# Redesigning an antibody Fv against cuticle protein 19-like

The target is cuticle protein 19-like, from Chrysomeloidea: DPPKYEFKYGIEDPNTGDAKNQYEVRDGDVVKGQYSLVDADGSLRTVEYTSDPHHGFRAVVHKSGQESVAYGH

The starting antibody Fv, numbered sequentially along each chain: VH: QVQLVESGGGVVQPGRSLRLSCAASGFTFSDNDMHWIRQSPGKGLEWVAIIFSLGLNTYYADSVKGRFTISRDNSKNTLYLQMNSLRAEDTAVYYCAKEGTTGYLPDWALDVWGQGTTVTVSS VL: DIQMTQSPSTLSTSVGDRVTITCRASQSVGNYLAWYQQKPGKAPKLLIYKASNLQSGVPSRFSGSGSGTEFTLTISSLQPDDFATYYCQQGSISYTFGQGTKLEIK

The predicted pose of the binder on its target:
């Protein structure tokens, strides 16, 4: 049977100041997800990604203070 | 101040299309995930769609999947909802809304709403 | 889909009363539960997010509690401005609203 799932999580580590979150949905061969985390330099990195049989893997990456960068097709 | 203003509602026949717009101001639109929600007397509040801040990812309620398309133009601070193949049950007040955050984490809740725009689908 | 059921559907009450509204989820939503107030002709207003956090600008007479499948909104001493319809919303799997609870003047 085709896989089908959805999950969200978020964690914050008060000892290090780390913060992470992720949300992902899968429906058959299609995956869509996004996550954010605090990089070592204190900036926020946000990634939106998708994968499907027609377009393959695609992502857009944004780090606070910089222009977004797209990967894949 | 943070503000969302919807437009584009109206009366249309079943099977036709409408495009809703939502103008955002008072916050960094490109950092925020955005939603459409609708409200009708028969069904109450119903979530319709989300588009994430970078615009790649969209998710839809099953009731509108394949017919509605959420999109955004971060250069214009504008959210859109393209509604195709409209049905009588799509009749509602449509709100745009902003997802709230605490620090870097999403709250998975809607902290700012527009005033709504009314869509009526009838013959 | 996670179904959200509110009780009661309508509550007749008086200024000064303590009011409790319950929201039940068909499966666990953790603490991803929000409460909204809506007055006629206006958009919903966020009151509580993540089950128990008071949104900025909301009076302290409002509080939220619960986790998992059962959640409560409490108004400790009802004011005239509080007569409205209240909705819960889960954000664990997609987004689902309860059917609403209307607070009416007794």
């Amino acid at each position: 049977d085709p896989p089908k799932y959805e999950f969200k999580y978020g964690i914050e580590d008060p000892n290090t100041g780390d913060a992470k979150n992720q949300y992902e949905v899968r429906d058959g061969d299609v995956v869509k997800g996004q996550y954010s985390l605090v990089d070592a330099d204190g900036s926020l990195r946000t990634v939106e990604y998708t994968s499907d049989p027609h377009h393959g893997f695609r992502a857009v990456v944004h780090k606070s203070g910089q222009e977004s960068v797209a990967y894949g097709h | 101040q943070v503000q969302l203003v919807e437009s584009g509602g109206g009366v249309v026949q079943p099977g036709r299309s409408l495009r809703l717009s939502c103008a955002a101001s008072g916050f960094t639109f490109s950092d925020n995930d955005m939603h459409w929600i609708r409200q009708s007397p028969g069904k109450g509040l119903e979530w319709v769609a989300i588009i994430f801040s970078l615009g790649l990812n969209t998710y839809y309620a099953d009731s509108v999947k394949g017919r509605f398309t959420i999109s955004r133009d971060n250069s214009k601070n504008t959210l859109y909802l393209q509604m195709n193949s409209l049905r009588a049950e799509d009749t509602a007040v449509y709100y745009c809304a902003k997802e709230g955050t605490t620090g870097y984490l999403p709250d998975w809740a809607l902290d700012v709403w527009g005033q709504g725009t009314t869509v009526t689908v009838s013959s | 889909d996670i179904q959200m059921t509110q009780s009661p559907s309508t509550l007749s009450t008086s200024v000064g009363d303590r009011v409790t509204i319950t929201c039940r989820a068909s499966q666990s939503v953790g603490n991803y539960l929000a409460w909204y107030q809506q007055k006629p002709g206006k958009a919903p207003k966020l009151l509580i997010y993540k089950a128990s956090n008071l949104q900025s600008g909301v009076p302290s007479r409002f509080s939220g509690s619960g986790s998992g499948t059962e959640f409560t909104l409490t108004i400790s001493s009802l004011q005239p401005d509080d007569f409205a319809t209240y909705y819960c919303q889960q954000g664990s799997i997609s987004y689902t609203f309860g059917q609403g609870t209307k607070l009416e003047i007794k």

All structures and binding effects here are computed estimates that only experiments could confirm.

Trial 1. VH F52D/L105Y: predicted to be a far worse binder than the starting design, our first reference. In that design, VH F52 rests against target Y23, Q34 and E48, and VH L105 covers target G10 and I11. The variant cannot be placed reliably on the target. Trading a ring for an acid beside target E48 is a plausible cause, but the bulkier tyrosine could also contribute.

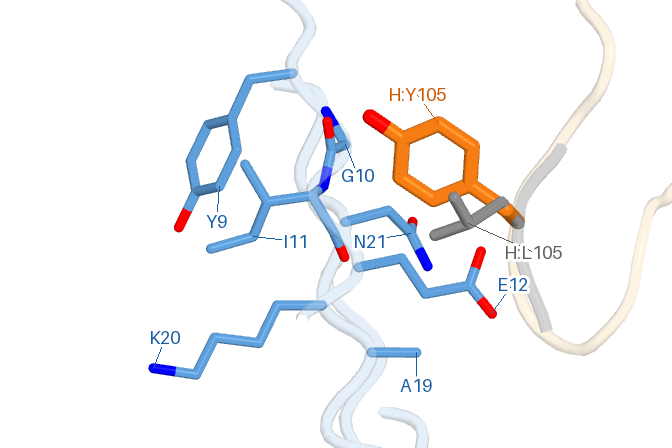
VH L105Y overlaid on the reference pose near target G10, I11 and E12, with the old side chain gray, the new one orange and target residues blue. Only one of the repeated predictions is pictured each time, with dashes for its possible hydrogen bonds; a bond that most other predictions lack is treated as absent in the text.

Trial 2. Taken alone, VH Y104F is expected to make binding far weaker than in the reference. The tyrosine lies against target A19, V38 and L44, while the variant has no dependable bound structure. Only a hydroxyl is removed, which suggests that it matters, though these nonpolar contacts do not explain why.

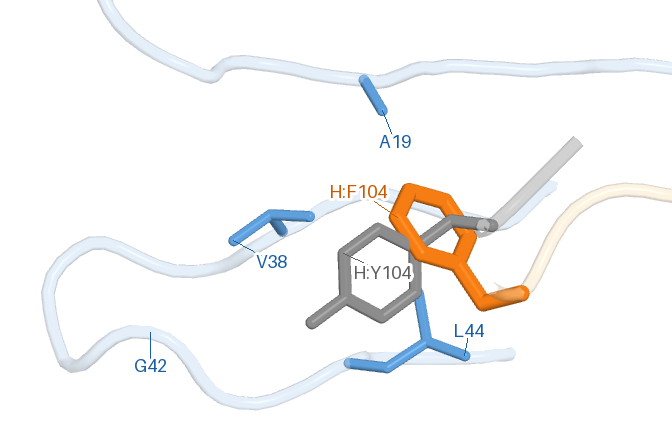
VH Y104F overlaid on the reference pose, with target A19, V38, G42 and L44.

Trial 3. According to the prediction, VH T101I/P106F with VL A51T binds better than the reference, and all three changes are kept. VH P106 touches target N21, whereas the phenylalanine reaches target Q34. The other two positions make no lasting contact before or after. Elsewhere, VH Y104 gains a backbone hydrogen bond to target N21 and VL Y32 settles against target K8, while VH Y59 loosens its hold on target Y23 and K32. No single change can be credited.

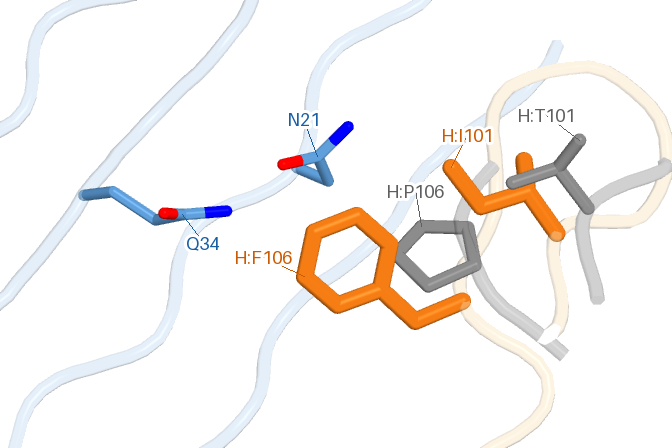
VH P106F and T101I, with target N21 and Q34.

Trial 4. The binder bearing VH G55N and VL Y32A/S92K is predicted to stick far worse than the reference. Beforehand, VH G55 makes a backbone hydrogen bond to target E48, VL Y32 leans on target K8, and VL S92 grazes target E6, K8 and Y23. The new contacts are too uncertain to read. Losing glycine's flexibility, removing the ring or putting a lysine near target K8 could each hurt.

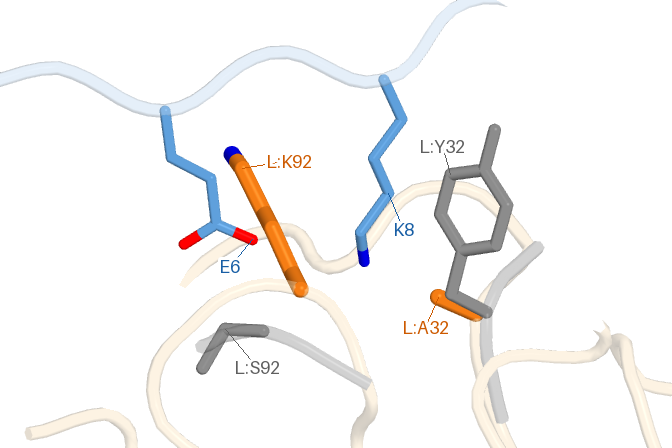
VL S92K and Y32A overlaid on the reference pose, with target E6 and K8.

Trial 5. VH L56P with VL Y32R: a far worse binder, by prediction. VH L56 spans target E48 to T50 and R58 to V60, and its backbone hydrogen-bonds to target E48. Proline has no amide hydrogen and may disrupt this arrangement, while the arginine may be repelled by target K8, which VL Y32 touches. No trustworthy complex emerges to support either idea.

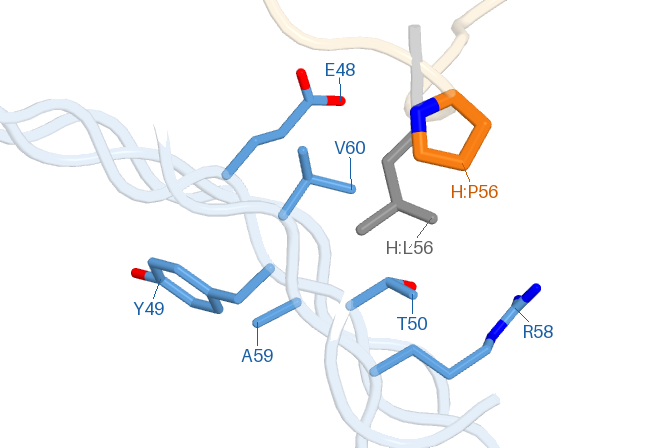
VH L56P overlaid on the reference pose, with target E48 to T50 and R58 to V60.

Trial 6. Taken together, VH T58Y/F106L and VL S92F are expected to leave binding much weaker than in the reference. There, VH T58 makes a backbone hydrogen bond to target K32, VH F106 meets target Q34, and VL S92 brushes target E6, K8 and Y23. The two added rings may crowd the interface, but the variant's placement is unclear, and so is the cause.

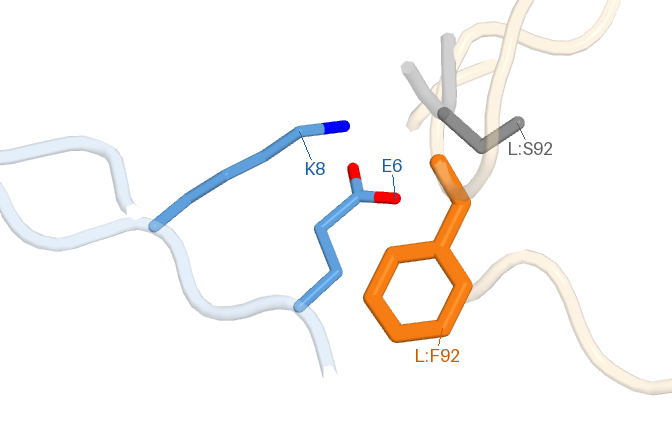
VL S92F overlaid on the reference pose, with target E6 and K8.

Trial 7. According to the prediction, the VH Y59R variant binds far worse than the reference. The tyrosine only skims target D27 and K32, and the variant has no well-defined binding position. A positive charge near target K32 may be unwelcome, though such light contacts hardly explain so large a loss.

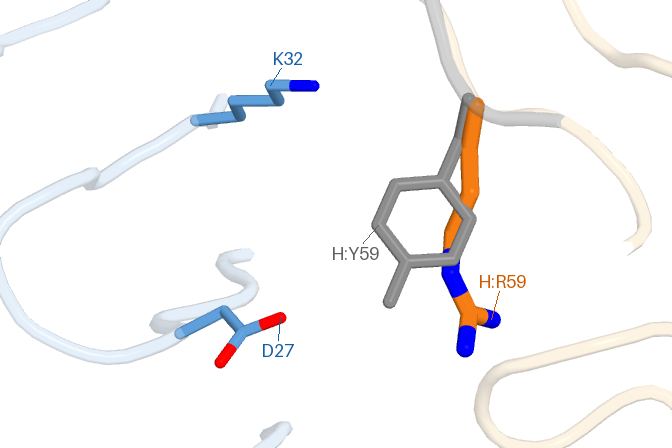
VH Y59R overlaid on the reference pose, with target D27 and K32.

Trial 8. The binder bearing VH L54W/L105S is modelled as sticking far worse than the reference. VH L54 fits against target T46, E48, V60 and H62, and VH L105 lies along target G10 to E12. The variant yields no reliable complex. Tryptophan may be too large for the first site, or serine too small and polar to cover the second.

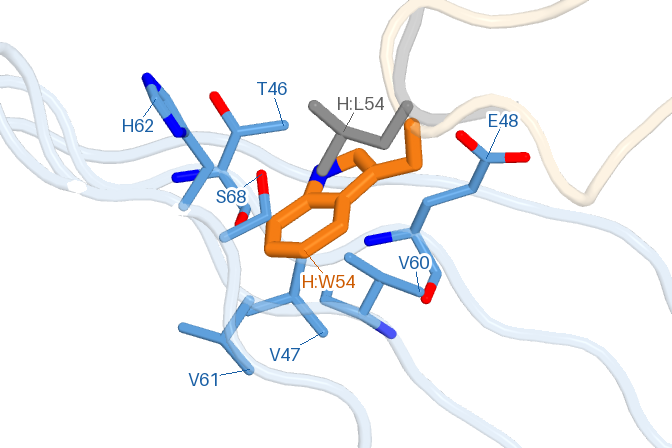
VH L54W overlaid on the reference pose, with target T46, E48, V60 and H62.

Trial 9. VH F52K/G103K with VL G91T: computed to be a far worse binder. VH F52 touches target Y23, G33, Q34 and E48, but its replacement keeps only E48, suggesting that an opposite charge is no substitute for a broad ring. VH K103 loses the glycine's faint contact with target E12, and neighbouring VH Y104 comes away from target V38 and L44. VL T91 keeps the backbone hydrogen bond to target K8.

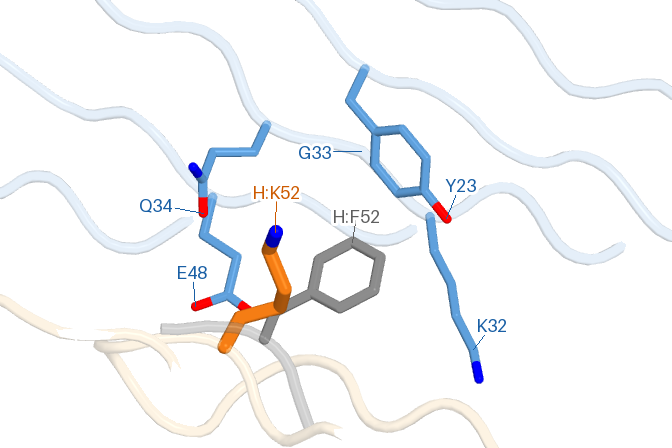
VH F52K, with target Y23, K32, G33, Q34 and E48.

Trial 10. Taken alone, VH D33L is predicted to tighten binding, and this variant becomes the reference. The aspartate lightly touches target Q34, and the leucine lightly touches both Q34 and Y23. The clearer gains are indirect, with new hydrogen bonds from VH S53 to target Q34 and from VH Y59 to target E6. Removing a charge that lacks a partner may let the surrounding residues settle.

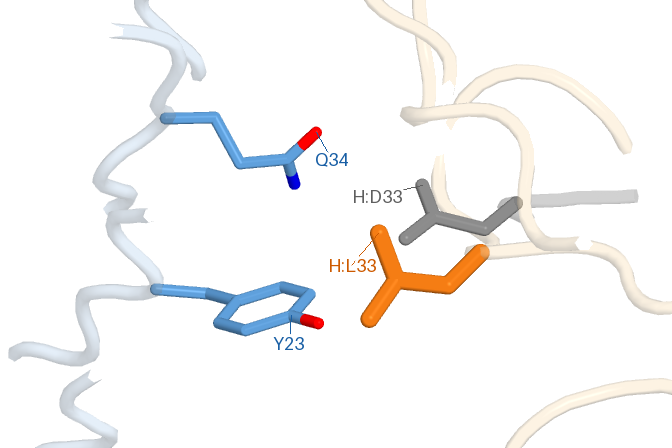
VH D33L, with target Y23 and Q34.

Trial 11. According to the prediction, the VH N57D/L105E variant binds worse than the reference. VH N57 hydrogen-bonds to target E48 and T50 and to the backbone of target G33 and Y49. Aspartate keeps part of this network, but loses the side-chain bonds to target E48 and Y49 and probably repels E48. VH E105 covers only target G10, where leucine also reaches I11 and E12.

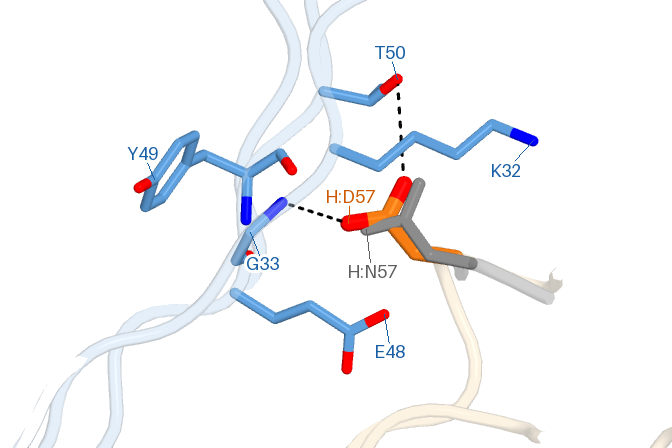
VH N57D, with target K32, G33, E48, Y49 and T50.

Trial 12. The binder bearing VH L33M and VL Y32N is expected to stick about as well as the reference, which stays in place. Methionine sits more firmly on target Y23 and Q34 than leucine does, while VL N32 gives up a slight contact with target K8. The effects may cancel, or both may be small.

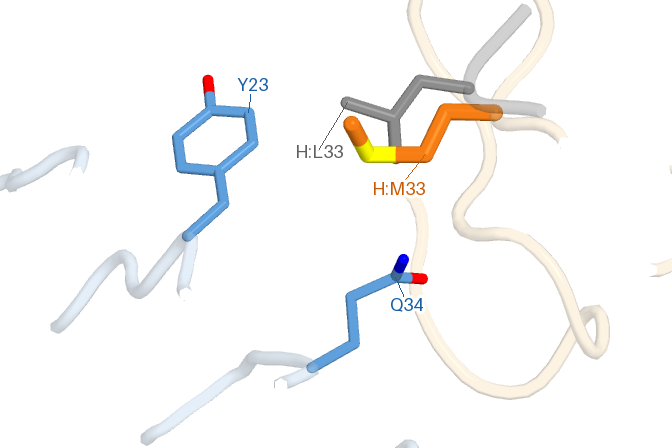
VH L33M, with target Y23 and Q34.

Trial 13. VH F52D: predicted to be a far worse binder. The ring now contacts target Y23, K32, G33, Q34 and E48, and with aspartate there is no convincing bound arrangement. This isolates one change from trial 1 and shows that it is damaging by itself, probably because it removes packing surface and puts like charges together.

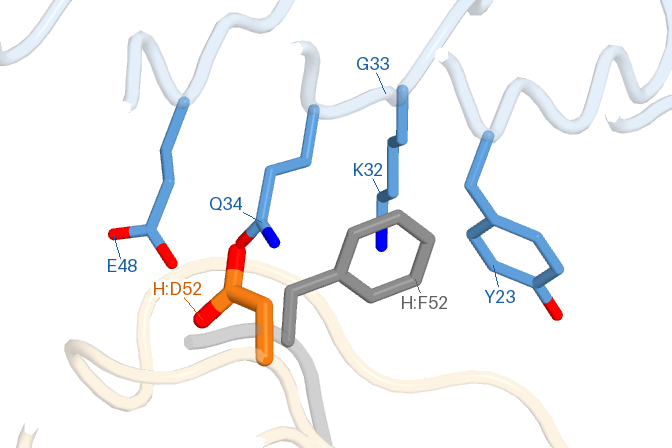
VH F52D, with target Y23, K32, G33, Q34 and E48.

Trial 14. Taken as a pair, VH S53K and VL I93L are computed to weaken binding greatly. VH S53 hydrogen-bonds to target Q34 through both backbone and side chain. Lysine bonds to target S36 and T46 instead, and VH N57 loses a bond to target E48. VL L93 makes closer contact with target E6 than the isoleucine does, so the long lysine seems the likelier problem.

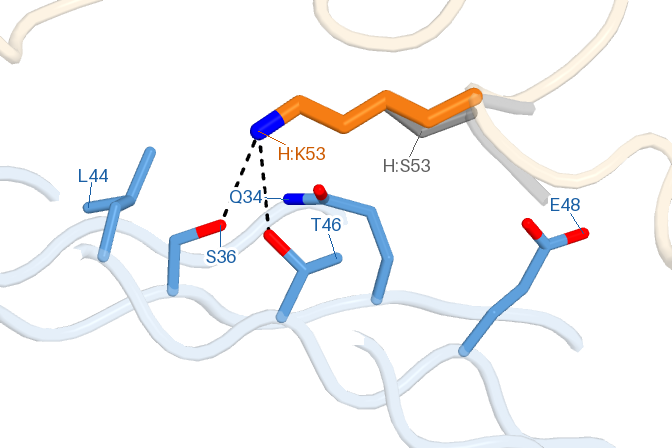
VH S53K, with target Q34, S36, T46 and E48.

Trial 15. According to the prediction, VH L56S/N57A with VL S94I binds far worse than the reference. VH S56 adds a hydrogen bond to target E48 but loses the leucine's packing along target E48 to T50. VH A57 touches only target E48 and keeps none of the asparagine's hydrogen bonds. VL I94 retains its backbone bond to target E6 and adds contact with target V25, apparently too little to compensate.

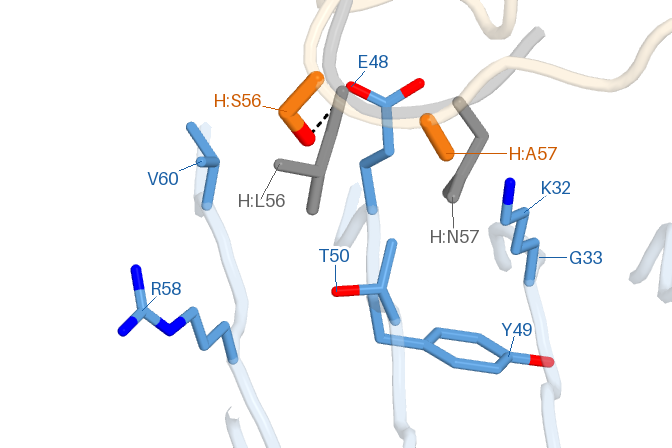
VH L56S and N57A, with target K32, G33, E48, Y49 and T50.

Trial 16. The binder bearing VH D31E/Y59L is predicted to stick better than the reference and takes its place. VH D31 only just reaches target L44 and S64, while glutamate, one carbon longer, lies against L44 and hydrogen-bonds to S64. VH L59 gives up the tyrosine's bond to target E6 but keeps the nonpolar contact with target V25. The extra reach may explain the gain, although neither change is tested alone.

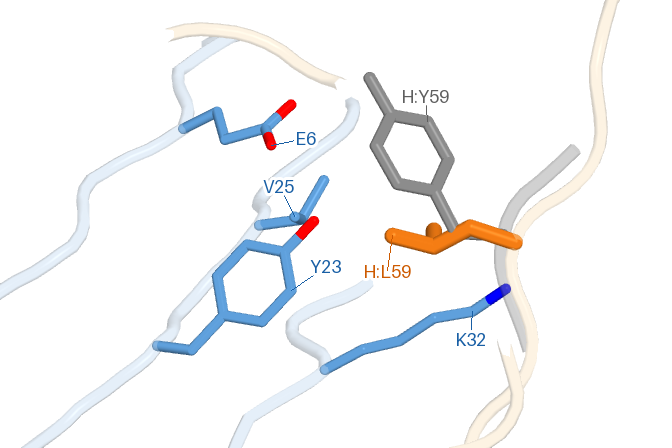
VH Y59L, with target E6, Y23, V25 and K32.

Trial 17. VH N57H/G103S/L105F: modelled as a far worse binder. VH H57 packs more widely than asparagine but loses the side-chain hydrogen bonds to target G33, E48 and T50, and VH T58 loses its backbone bond to target K32. VH S103 grazes target A19 instead of E12, and VH F105 adds target A19 and K20 to the leucine's contacts. The added packing seems not to repay the lost bonds.

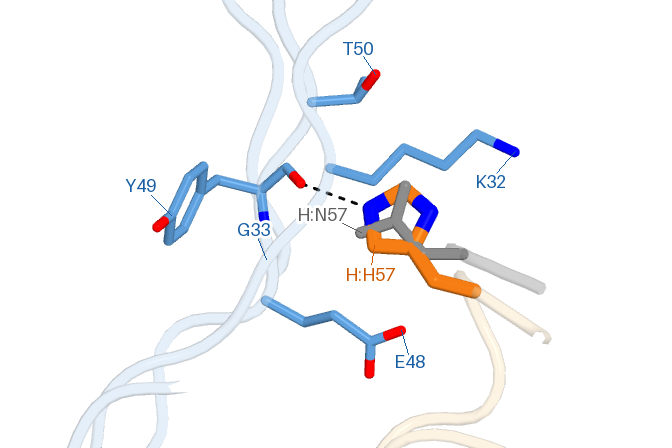
VH N57H, with target K32, G33, E48, Y49 and T50.

The best design comes from trial 16. It carries VH D31E/D33L/Y59L/T101I/P106F and VL A51T, has a confidently modelled interface, and is predicted to bind far better than the start: VH: QVQLVESGGGVVQPGRSLRLSCAASGFTFSENLMHWIRQSPGKGLEWVAIIFSLGLNTLYADSVKGRFTISRDNSKNTLYLQMNSLRAEDTAVYYCAKEGITGYLFDWALDVWGQGTTVTVSS VL: DIQMTQSPSTLSTSVGDRVTITCRASQSVGNYLAWYQQKPGKAPKLLIYKTSNLQSGVPSRFSGSGSGTEFTLTISSLQPDDFATYYCQQGSISYTFGQGTKLEIK

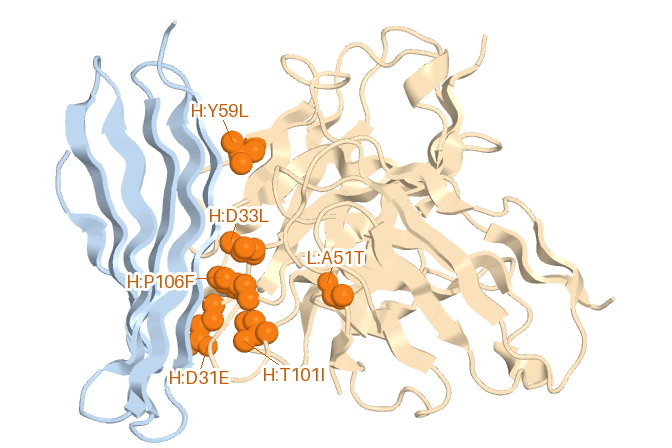
The whole final complex, with the target pale blue, the binder pale orange and side chains that differ from the start as orange spheres.

Against this target, the predictions favor an intact CDR-H2 lying along the strands around target Q34 and E48. That means an aromatic ring at VH 52, a small hydrogen-bonding serine at VH 53, leucines at VH 54 and 56 flanking the glycine, and asparagine at VH 57, whose neutral amide can both donate and accept hydrogen bonds. Of these, only VH 52 is tested alone. In CDR-H3 they favor tyrosine over phenylalanine at VH 104, and no variant replacing VH L105 comes out ahead. VH F106 on target N21, VH W108 on target K8 and Y23, and hydrogen bonds from VL Y32, G91 and S94 to target K8 or E6 round out the interface.

The predicted gains come from around this core. Leucine in place of aspartate at VH 33 is the clearest, while glutamate at VH 31, leucine at VH 59 and phenylalanine at VH 106 each belong to a favorable combination. The predictions argue against charged residues at VH 52, arginine at VH 59, and giving up CDR-H2's hydrogen bonds in exchange for more packing.